# Substitutions in a minibinder against bacterial S-adenosylmethionine decarboxylase

Target, S-adenosylmethionine decarboxylase: MPYKRIVIDGVRHYGKHVILTASGCNAALLEKVKIADFCRDMVKRIDMVAFGEPFVERFGDGDEVGISAVQLIQTSAITIHTNDEARDMYLDVFSCKDFEADAVVQAVKDWFAPAGIESQTLLRK

Starting minibinder, 67 residues: HNHEEELALERALEDFHAAFMRLFRRDAEVLRTGSAGDPVAVEEIEEDDADLLRAFARVQEAQAALQ

The predicted pose of the binder on its target:
Amino acid sequence: MPYKRIVIDGVRHYGKHVILTASGCNAALLEKVKIADFCRDMVKRIDMVAFGEPFVERFGDGDEVGISAVQLIQTSAITIHTNDEARDMYLDVFSCKDFEADAVVQAVKDWFAPAGIESQTLLRK
Amino acid sequence: HNHEEELALERALEDFHAAFMRLFRRDAEVLRTGSAGDPVAVEEIEEDDADLLRAFARVQEAQAALQ
């Protein structure tokens, strides 16, 4: 199964998925340009090759106003959703190429200085 | 032409936003389930991801139609 290139404890997987939430983020979270630049930086930190530009748009009304973003990567995707009022960030990084979950966590800390972070790494068979 | 294409883009963006709302509610459940030590159903995660990416492709198509 050569397409399953992620090997952990002798078991081959086709994908690694980091699901992360960050709370109490700084004001960079409110800026579409900052979110786009974060996507570009994340692609570099996880040693990937972007497929096109980041898509970044505002959505919602009232207390649900936020920013949604997608950065495609050749075999992968980064997806982001935010809430302006709560300063919450929801981040998904899925890739068929292995990457360091700690690099994802550190990028979020560097850009948004959150008060809290939770994450889980999933392996896809 | 422009008006119909702008309405199509608006609807694609609404569908995409709705798909994102389902995705982040899924993420909250995955984090809660993993913290409780329960197994996570990867097949359902793959379907949610595919739904989001299909909705995104429709946004891209609608944006291209405005060119």
């Amino acid at each position: 199964m050569p397409y399953k290139r992620i090997v952990i404890d002798g078991v081959r997987h086709y994908g690694k998925h980091v699901i992360l939430t960050a709370s109490g983020c700084n004001a960079a979270l409110l800026e579409k340009v900052k979110i786009a630049d974060f996507c570009r930086d994340m692609v570099k930190r996880i040693d990937m090759v972007a497929f096109g530009e980041p898509f970044v748009e505002r959505f919602g009304d009232g207390d649900e106003v936020g920013i949604s973003a997608v950065q495609l990567i050749q075999t992968s995707a980064i997806t982001i959703h935010t809430n302006d009022e709560a300063r919450d960030m929801y981040l998904d990084v899925f890739s068929c190429k292995d990457f360091e979950a700690d690099a994802v966590v550190q990028a979020v800390k560097d850009w948004f200085a959150p008060a809290g972070i939770e994450s889980q790494t999933l392996l896809r068979k | 032409h422009n008006h119909e294409e702008e309405l199509a883009l608006e609807r694609a963006l609404e569908d995409f936003h709705a798909a994102f709302m389902r995705l982040f509610r899924r993420d909250a459940e995955v984090l809660r389930t993993g913290s409780a030590g329960d197994p996570v159903a990867v097949e359902e995660i793959e379907e949610d991801d595919a739904d989001l990416l299909r909705a995104f492709a429709r946004v891209q198509e609608a944006q291209a139609a405005l060119q």

The site is formed mainly by the target's β-strands, against which the binder lays two helices. Target F55, F59, V70 and L72 make a hydrophobic patch on one side. The middle mixes polar and aromatic side chains, including target T79, H81, Y90 and D92, and the other side presents target I19, L122 and R124.

All structures and binding effects described here are computed, not measured. Each variant is built on, and compared with, the best design so far, called the current lead. Target residues are labelled as such, and all others belong to the binder.

## The strands around target I19 and D92

The first variant combines V42Y and D49Y in helix 2. V42 rests against target R124, and D49 forms a salt bridge with the same arginine. Predicted binding is improved, and the variant becomes the current lead. Y42 reaches target H17, L122 and R124, while Y49 contacts target H17, T79, D92 and F94 and hydrogen-bonds to the backbone of target A77. E46 takes over the bridge to the arginine, and R26 loses its own to target D92. The larger side chains probably help by covering more of the sheet, though neither can be credited separately.

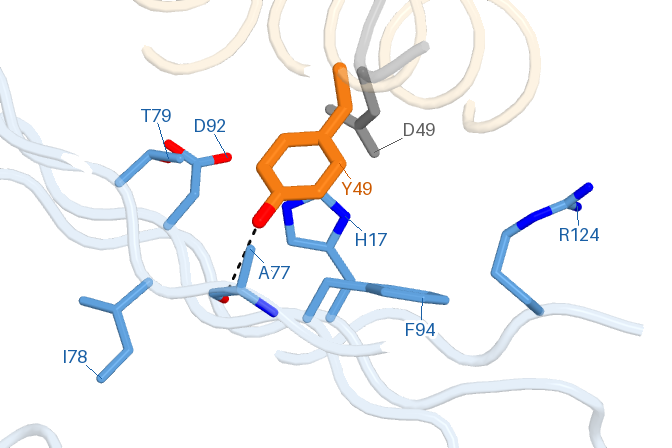
D49Y near target H17, T79, D92, F94 and R124, with the old side chain gray, the new one orange and target residues blue. The close-ups each come from a single predicted structure, whose polar contacts are dashed; the description keeps to bonds found in a majority of the models.

D27L and L31K alter helix 1, where D27 touches target I19 close to the like-charged target D92, and L31 lies against target I19, E118, S119 and Q120. The pair scores far below the current lead and is dropped. The binder can no longer be placed reliably, so new contacts are unknown. A charge on the hydrophobic contact at position 31, loss of the aspartate, or both may be responsible.

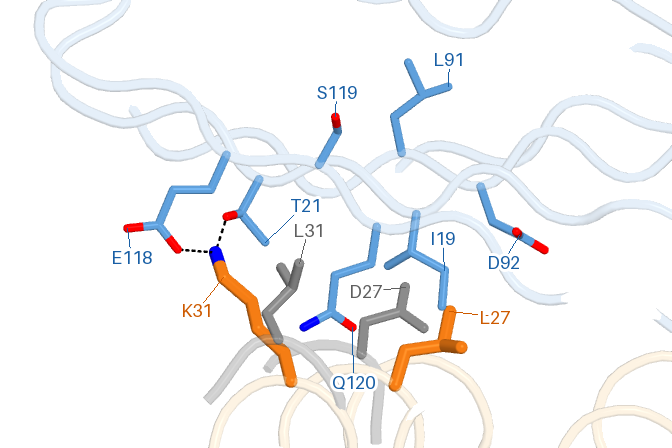
L31K and D27L beside target I19, T21, D92, E118 and Q120.

## The binder's N-terminal end and the central strands

L7R replaces a leucine early in helix 1 that has no consistent contact with the target. Predicted binding is essentially unchanged, and leucine stays. The arginine also finds no lasting partner, which probably explains the tolerance, although L13 loses its contact with target F59.

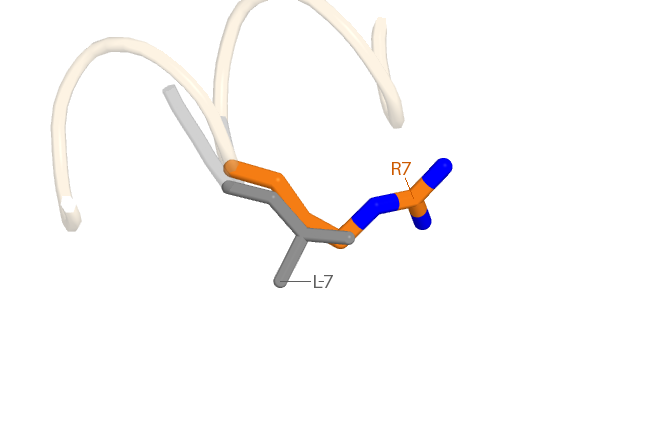
L7R, with no target residue close enough to be drawn.

The next variant carries H17I, Y42D and Y49K. Binder H17 touches target F59, while the two tyrosines cover the area around target H17, F94 and R124. The combination is computed to be strongly unfavorable and is discarded. No dependable bound structure emerges. Exchanging both rings for charged groups plausibly removes too much packing, but the three effects cannot be separated here.

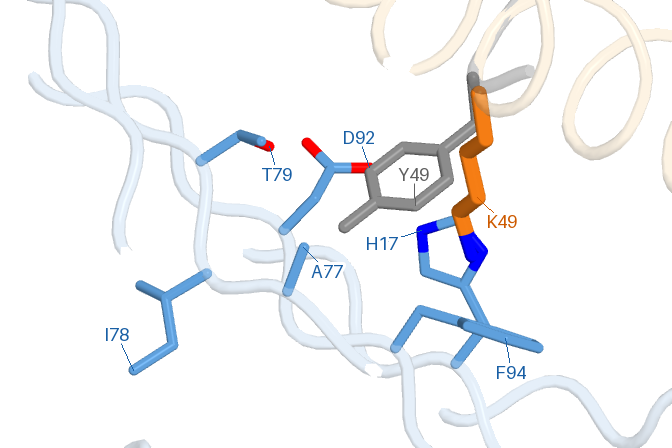
Y49K near target H17, T79, D92 and F94, with the variant laid onto the earlier design's pose.

F20M changes a helix 1 ring that sits on target S68, V70, T79, I80 and H81. The variant scores above the current lead and replaces it. M20 has a smaller footprint, on target T79 and H81, but nearby F24 gains target T79, I80 and L91. I45 loses target I19, and Y49 loses target T79. The flexible methionine may allow the neighboring ring to settle closer to the sheet.

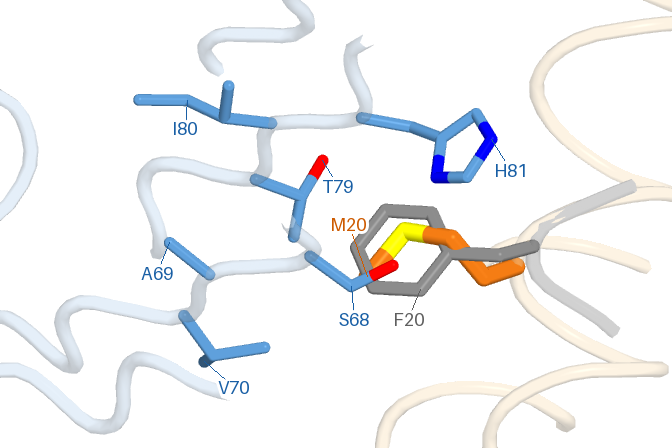
F20M among target S68, V70, T79, I80 and H81.

## From target F59 across to the E118 strand

L13V shortens a helix 1 side chain that contacts target F59. Predicted binding is reduced, so leucine is kept. Valine still reaches the same ring, and the contacts alone do not explain the loss. Its shorter reach or lower helix propensity may contribute.

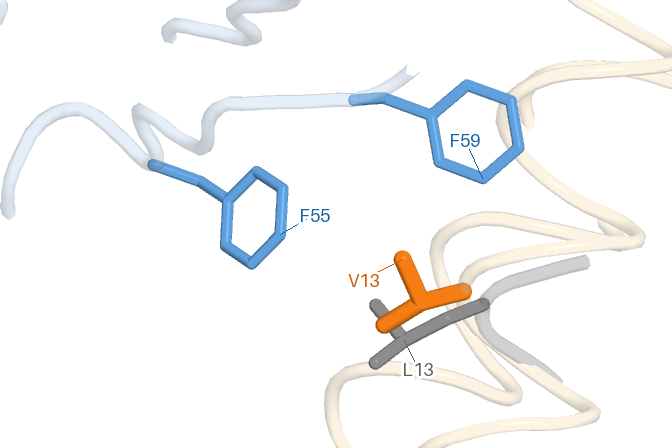
L13V beside target F55 and F59.

Y49K is now made alone. In the current lead, the tyrosine touches target H17, A77 and F94 and hydrogen-bonds to the backbone of that alanine. The variant scores about level and is not adopted. K49 makes a salt bridge with target D92 and hydrogen bonds to its backbone and to target T79, while L53 gains target A77. These interactions appear to compensate for the lost ring.

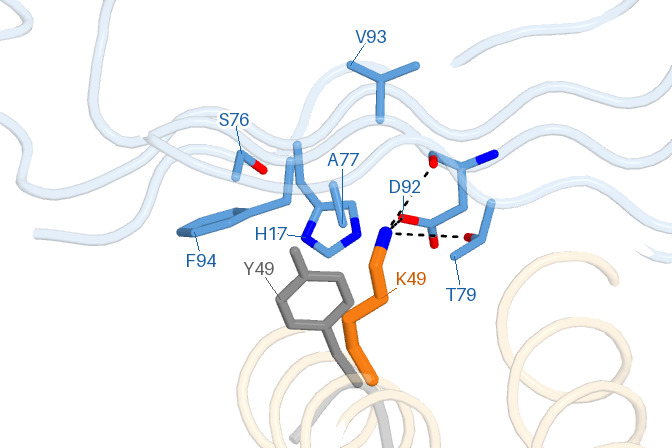
Y49K with target H17, A77, T79, D92 and F94.

H17D and L31I are then combined with Y49K. Binder H17 touches target F59, and Y49 sits as before. L31 spans target I19 to T21 and E118 to Q120, with a backbone hydrogen bond to target Q120. This variant is superior by the score, and all three substitutions carry forward. D17 still contacts target F59, I31 covers target I19 to T21 and E118, and K49 again pairs with target D92. Backbone hydrogen bonds to target Q120 disappear, while M20, I45 and L53 gain packing. Since Y49K alone is neutral, the benefit probably involves H17D or L31I, but the contacts give no clear cause.

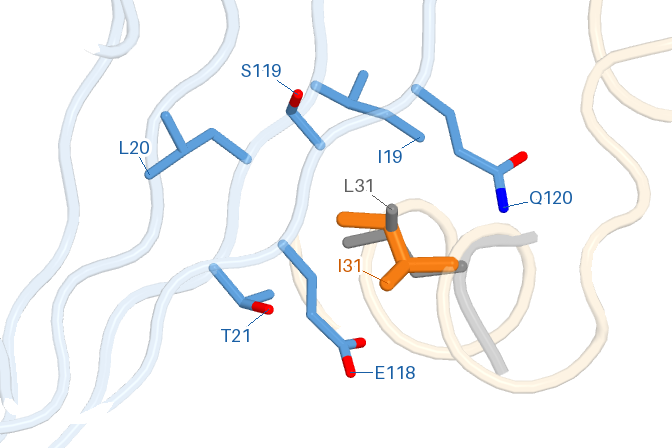
L31I against target I19, L20, T21, E118 and Q120.

## The flanks of the site

G34A and F56Y affect opposite flanks. G34 in helix 1 grazes target Q120, and F56 in helix 2 lies on target F55, V70 and L72. Predicted binding is sharply reduced, and neither substitution is kept. A34 has no stable contact. Y56 retains target F55 and hydrogen-bonds to the backbone of target E53, but leaves target V70 and L72, and I31 also loses much of its packing. The hydroxyl may draw the ring off its hydrophobic seat, though the alanine could contribute too.

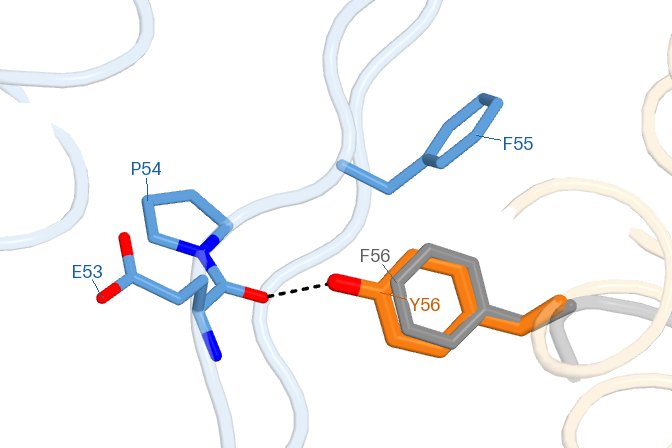
F56Y near target E53, P54 and F55, with the old binder laid onto the new pose.

D27G removes the side chain that touches target I19 near the negative charge of target D92. It is computed to be highly unfavorable, and aspartate stays. The binding mode becomes uncertain. Any relief of repulsion is apparently outweighed, perhaps by lost packing or by glycine's tendency to destabilize a helix.

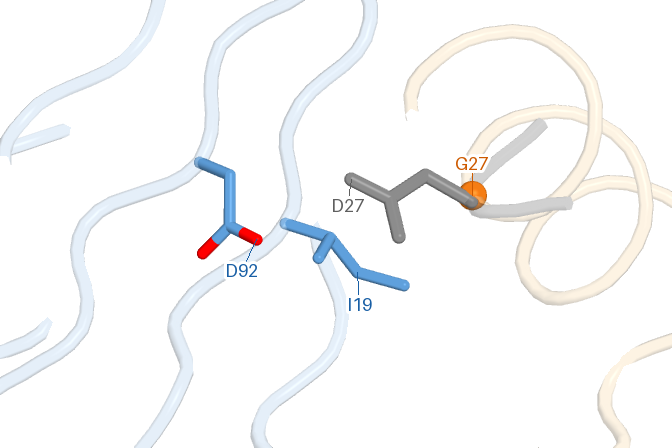
D27G beside target I19 and D92.

E46D shortens the helix 2 side chain that forms a salt bridge with target R124, and the accompanying F56W enlarges the ring on target F55, V70 and L72. The variant is far inferior by the score and is set aside. Its position on the target is unresolved. Aspartate may fall short of the arginine, or tryptophan may be too bulky for the patch.

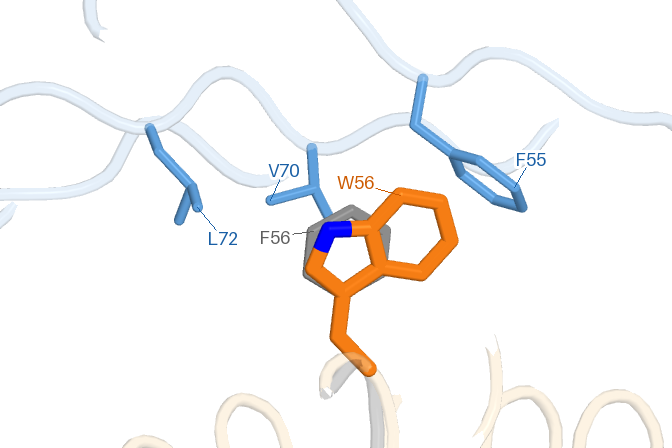
F56W at target F55, V70 and L72, with the variant laid onto the earlier design's pose.

E43Y replaces a helix 2 glutamate that only brushes target R124. It scores below the current lead and is not retained. The tyrosine is equally marginal, although K49 gains a hydrogen bond to the backbone of target A77. The contacts leave the decline unexplained; weaker long-range attraction to the arginine is one possibility.

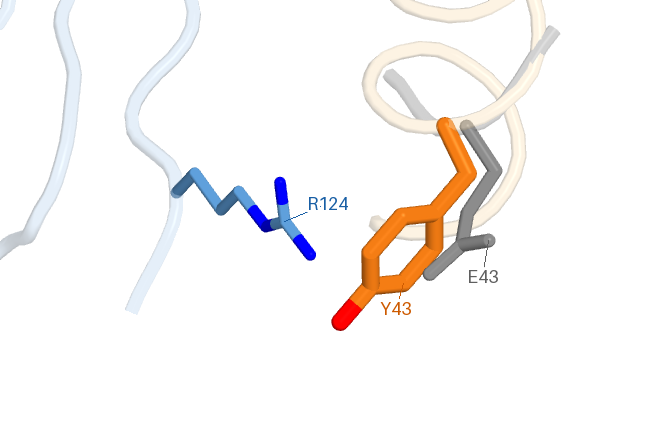
E43Y next to target R124.

## Helix 1 at target F59 and S68

F16L, D17L and A28Q come together. F16 contacts target F55, F59 and V70, D17 touches target F59, and A28 lies at the fringe of target T21 and Y90. Predicted binding is greatly reduced, and the current lead stands. The modelled complex is too uncertain for contacts to be read. Loss of the F16 ring from the hydrophobic patch is a plausible cause, but it is not isolated.

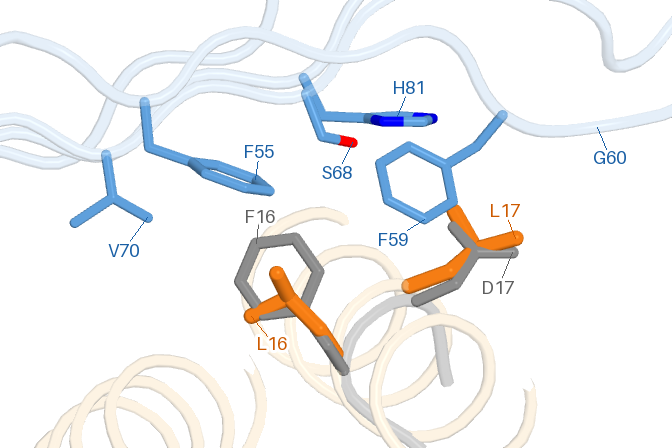
F16L and D17L near target F55, F59, S68 and V70, with the variant laid onto the earlier design's pose.

D17Q exchanges the aspartate beside target F59 for a longer, neutral side chain. The score hardly moves, so aspartate remains. Q17 keeps the contact and adds a hydrogen bond to target S68, which may do little more than replace bonds to water. A negative charge seems unnecessary here.

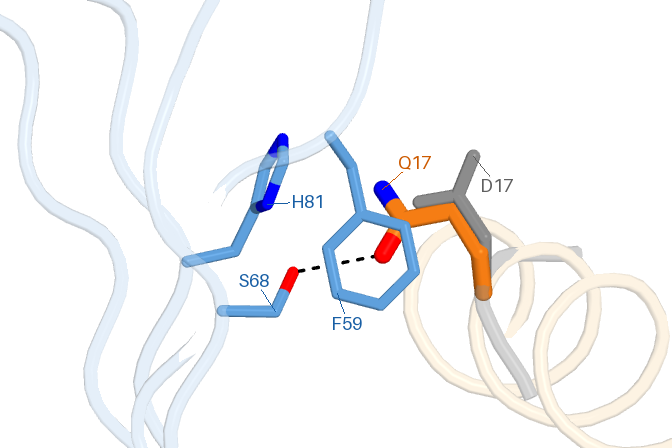
D17Q with target F59, S68 and H81.

## Helix 2 and the connecting loop

K49W replaces the lysine that contacts target H17 and T79 and pairs with target D92. The substitution is computed to be favorable and enters the current lead. W49 gives up the salt bridge but covers target H17, A77, T79, D92 and F94. Elsewhere, L13, F16 and I31 gain contacts, while M21 and F24 lose some. The broad indole probably fills this surface more completely. Aromatic character alone seems insufficient, since tyrosine and lysine score alike.

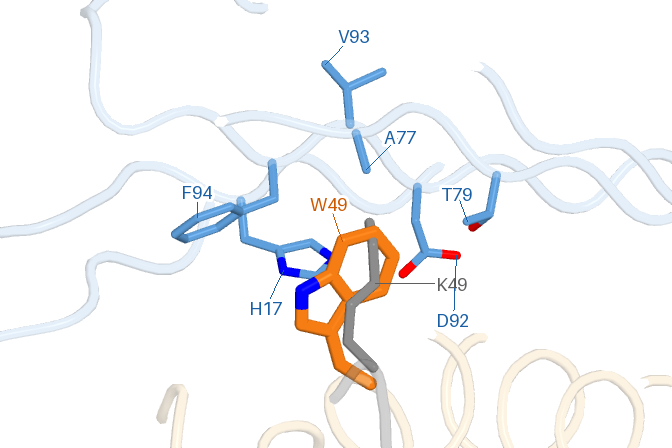
K49W among target H17, A77, T79, D92 and F94.

Q63K changes a residue late in helix 2 that makes only glancing contact with target F55. Predicted binding is about the same, and glutamine is kept. The lysine remains just as peripheral, so its charge probably has little to act on.

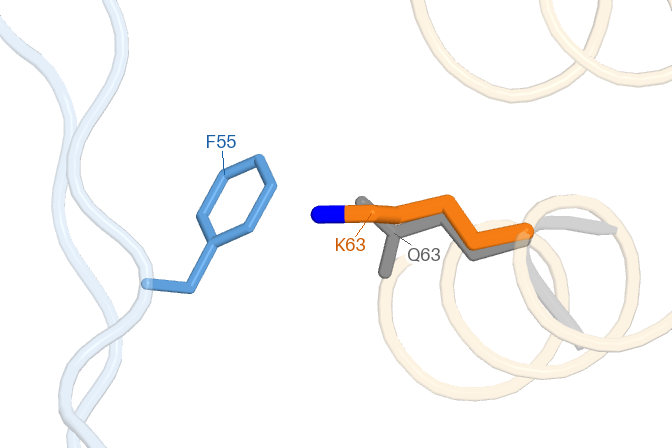
Q63K near target F55.

Another variant joins D27A, V40R and W49K. D27 touches target I19, V40 in the loop rests on target L122, and W49 covers the patch around target F94. It scores far below the current lead and is rejected. No reliable placement is found. Returning to lysine presumably forfeits the tryptophan's advantage, and trimming D27 or charging the loop contact may add to the cost.

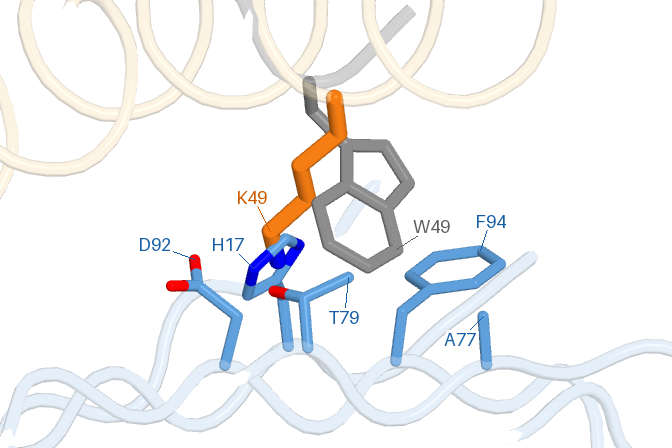
W49K near target H17, T79, D92 and F94, with the variant laid onto the earlier design's pose.

Y42D, L52N and F56V run along helix 2. Y42 contacts target H17, L122 and R124, L52 touches target T79, and F56 lies on target F55, V70 and L72. The set is computed to be strongly unfavorable and is not carried forward. D42 keeps only target L122, N52 skims target V70 and T79, and V56 keeps only target V70. Helix 1 contacts also shift. Thinner packing along helix 2 is the likely reason, with no single substitution identifiable as the cause.

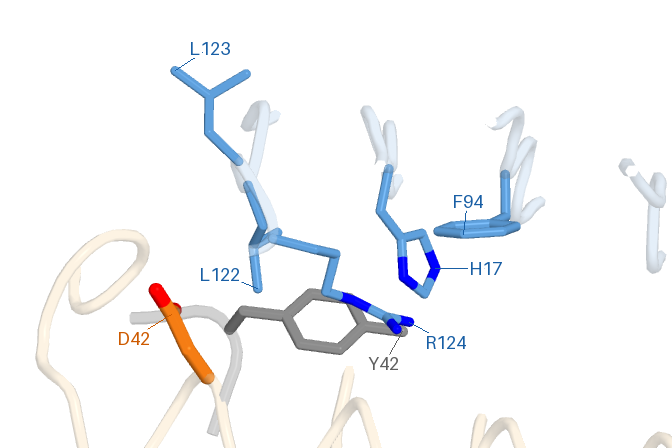
Y42D beside target H17, F94, L122 and R124.

## The resulting interface

The best design overall is the K49W variant, which differs from the start by H17D, F20M, L31I, V42Y and D49W. It scores far above the starting design, and its interface is predicted with confidence.

Final sequence: HNHEEELALERALEDFDAAMMRLFRRDAEVIRTGSAGDPVAYEEIEEDWADLLRAFARVQEAQAALQ

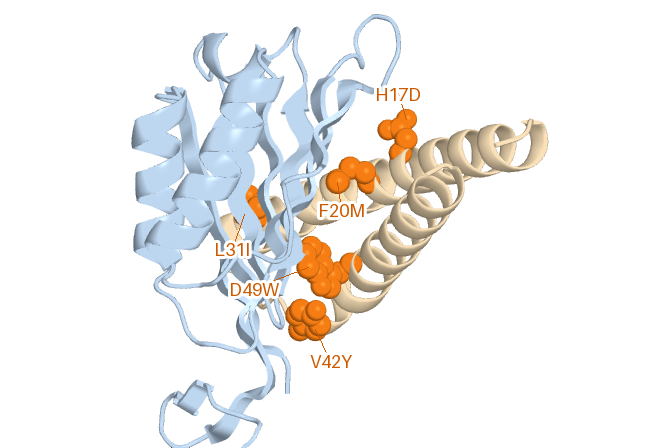
The whole final complex, with the target pale blue, the binder pale orange and side chains that differ from the start as orange spheres.

The predictions favor broad hydrophobic and aromatic coverage of the sheet. L13, F16, F56 and V59 occupy the patch around target F55, with leucine preferred to valine at position 13. Near target H81, flexible methionine is preferred to phenylalanine at position 20, alongside the ring of F24. Position 49 does best with tryptophan, even at the cost of a salt bridge to target D92. On the other flank, aliphatic V30, I31 and I45 cover target I19, V40 and aromatic Y42 meet target L122, and acidic E46 pairs with target R124, with glutamate also preferred to tyrosine at nearby position 43.

Positions 7, 17 and 63 tolerate the polar replacements tried singly, without predicted gain. The predictions disfavor glycine at position 27, and combinations that put small or charged residues in place of several packing side chains on helix 2. Every variant that alters F16, D27 or F56 scores far lower, so these are best preserved, although most of that evidence comes from combined substitutions. Adding a hydrogen bond or removing an apparent charge conflict does not by itself ensure better predicted binding.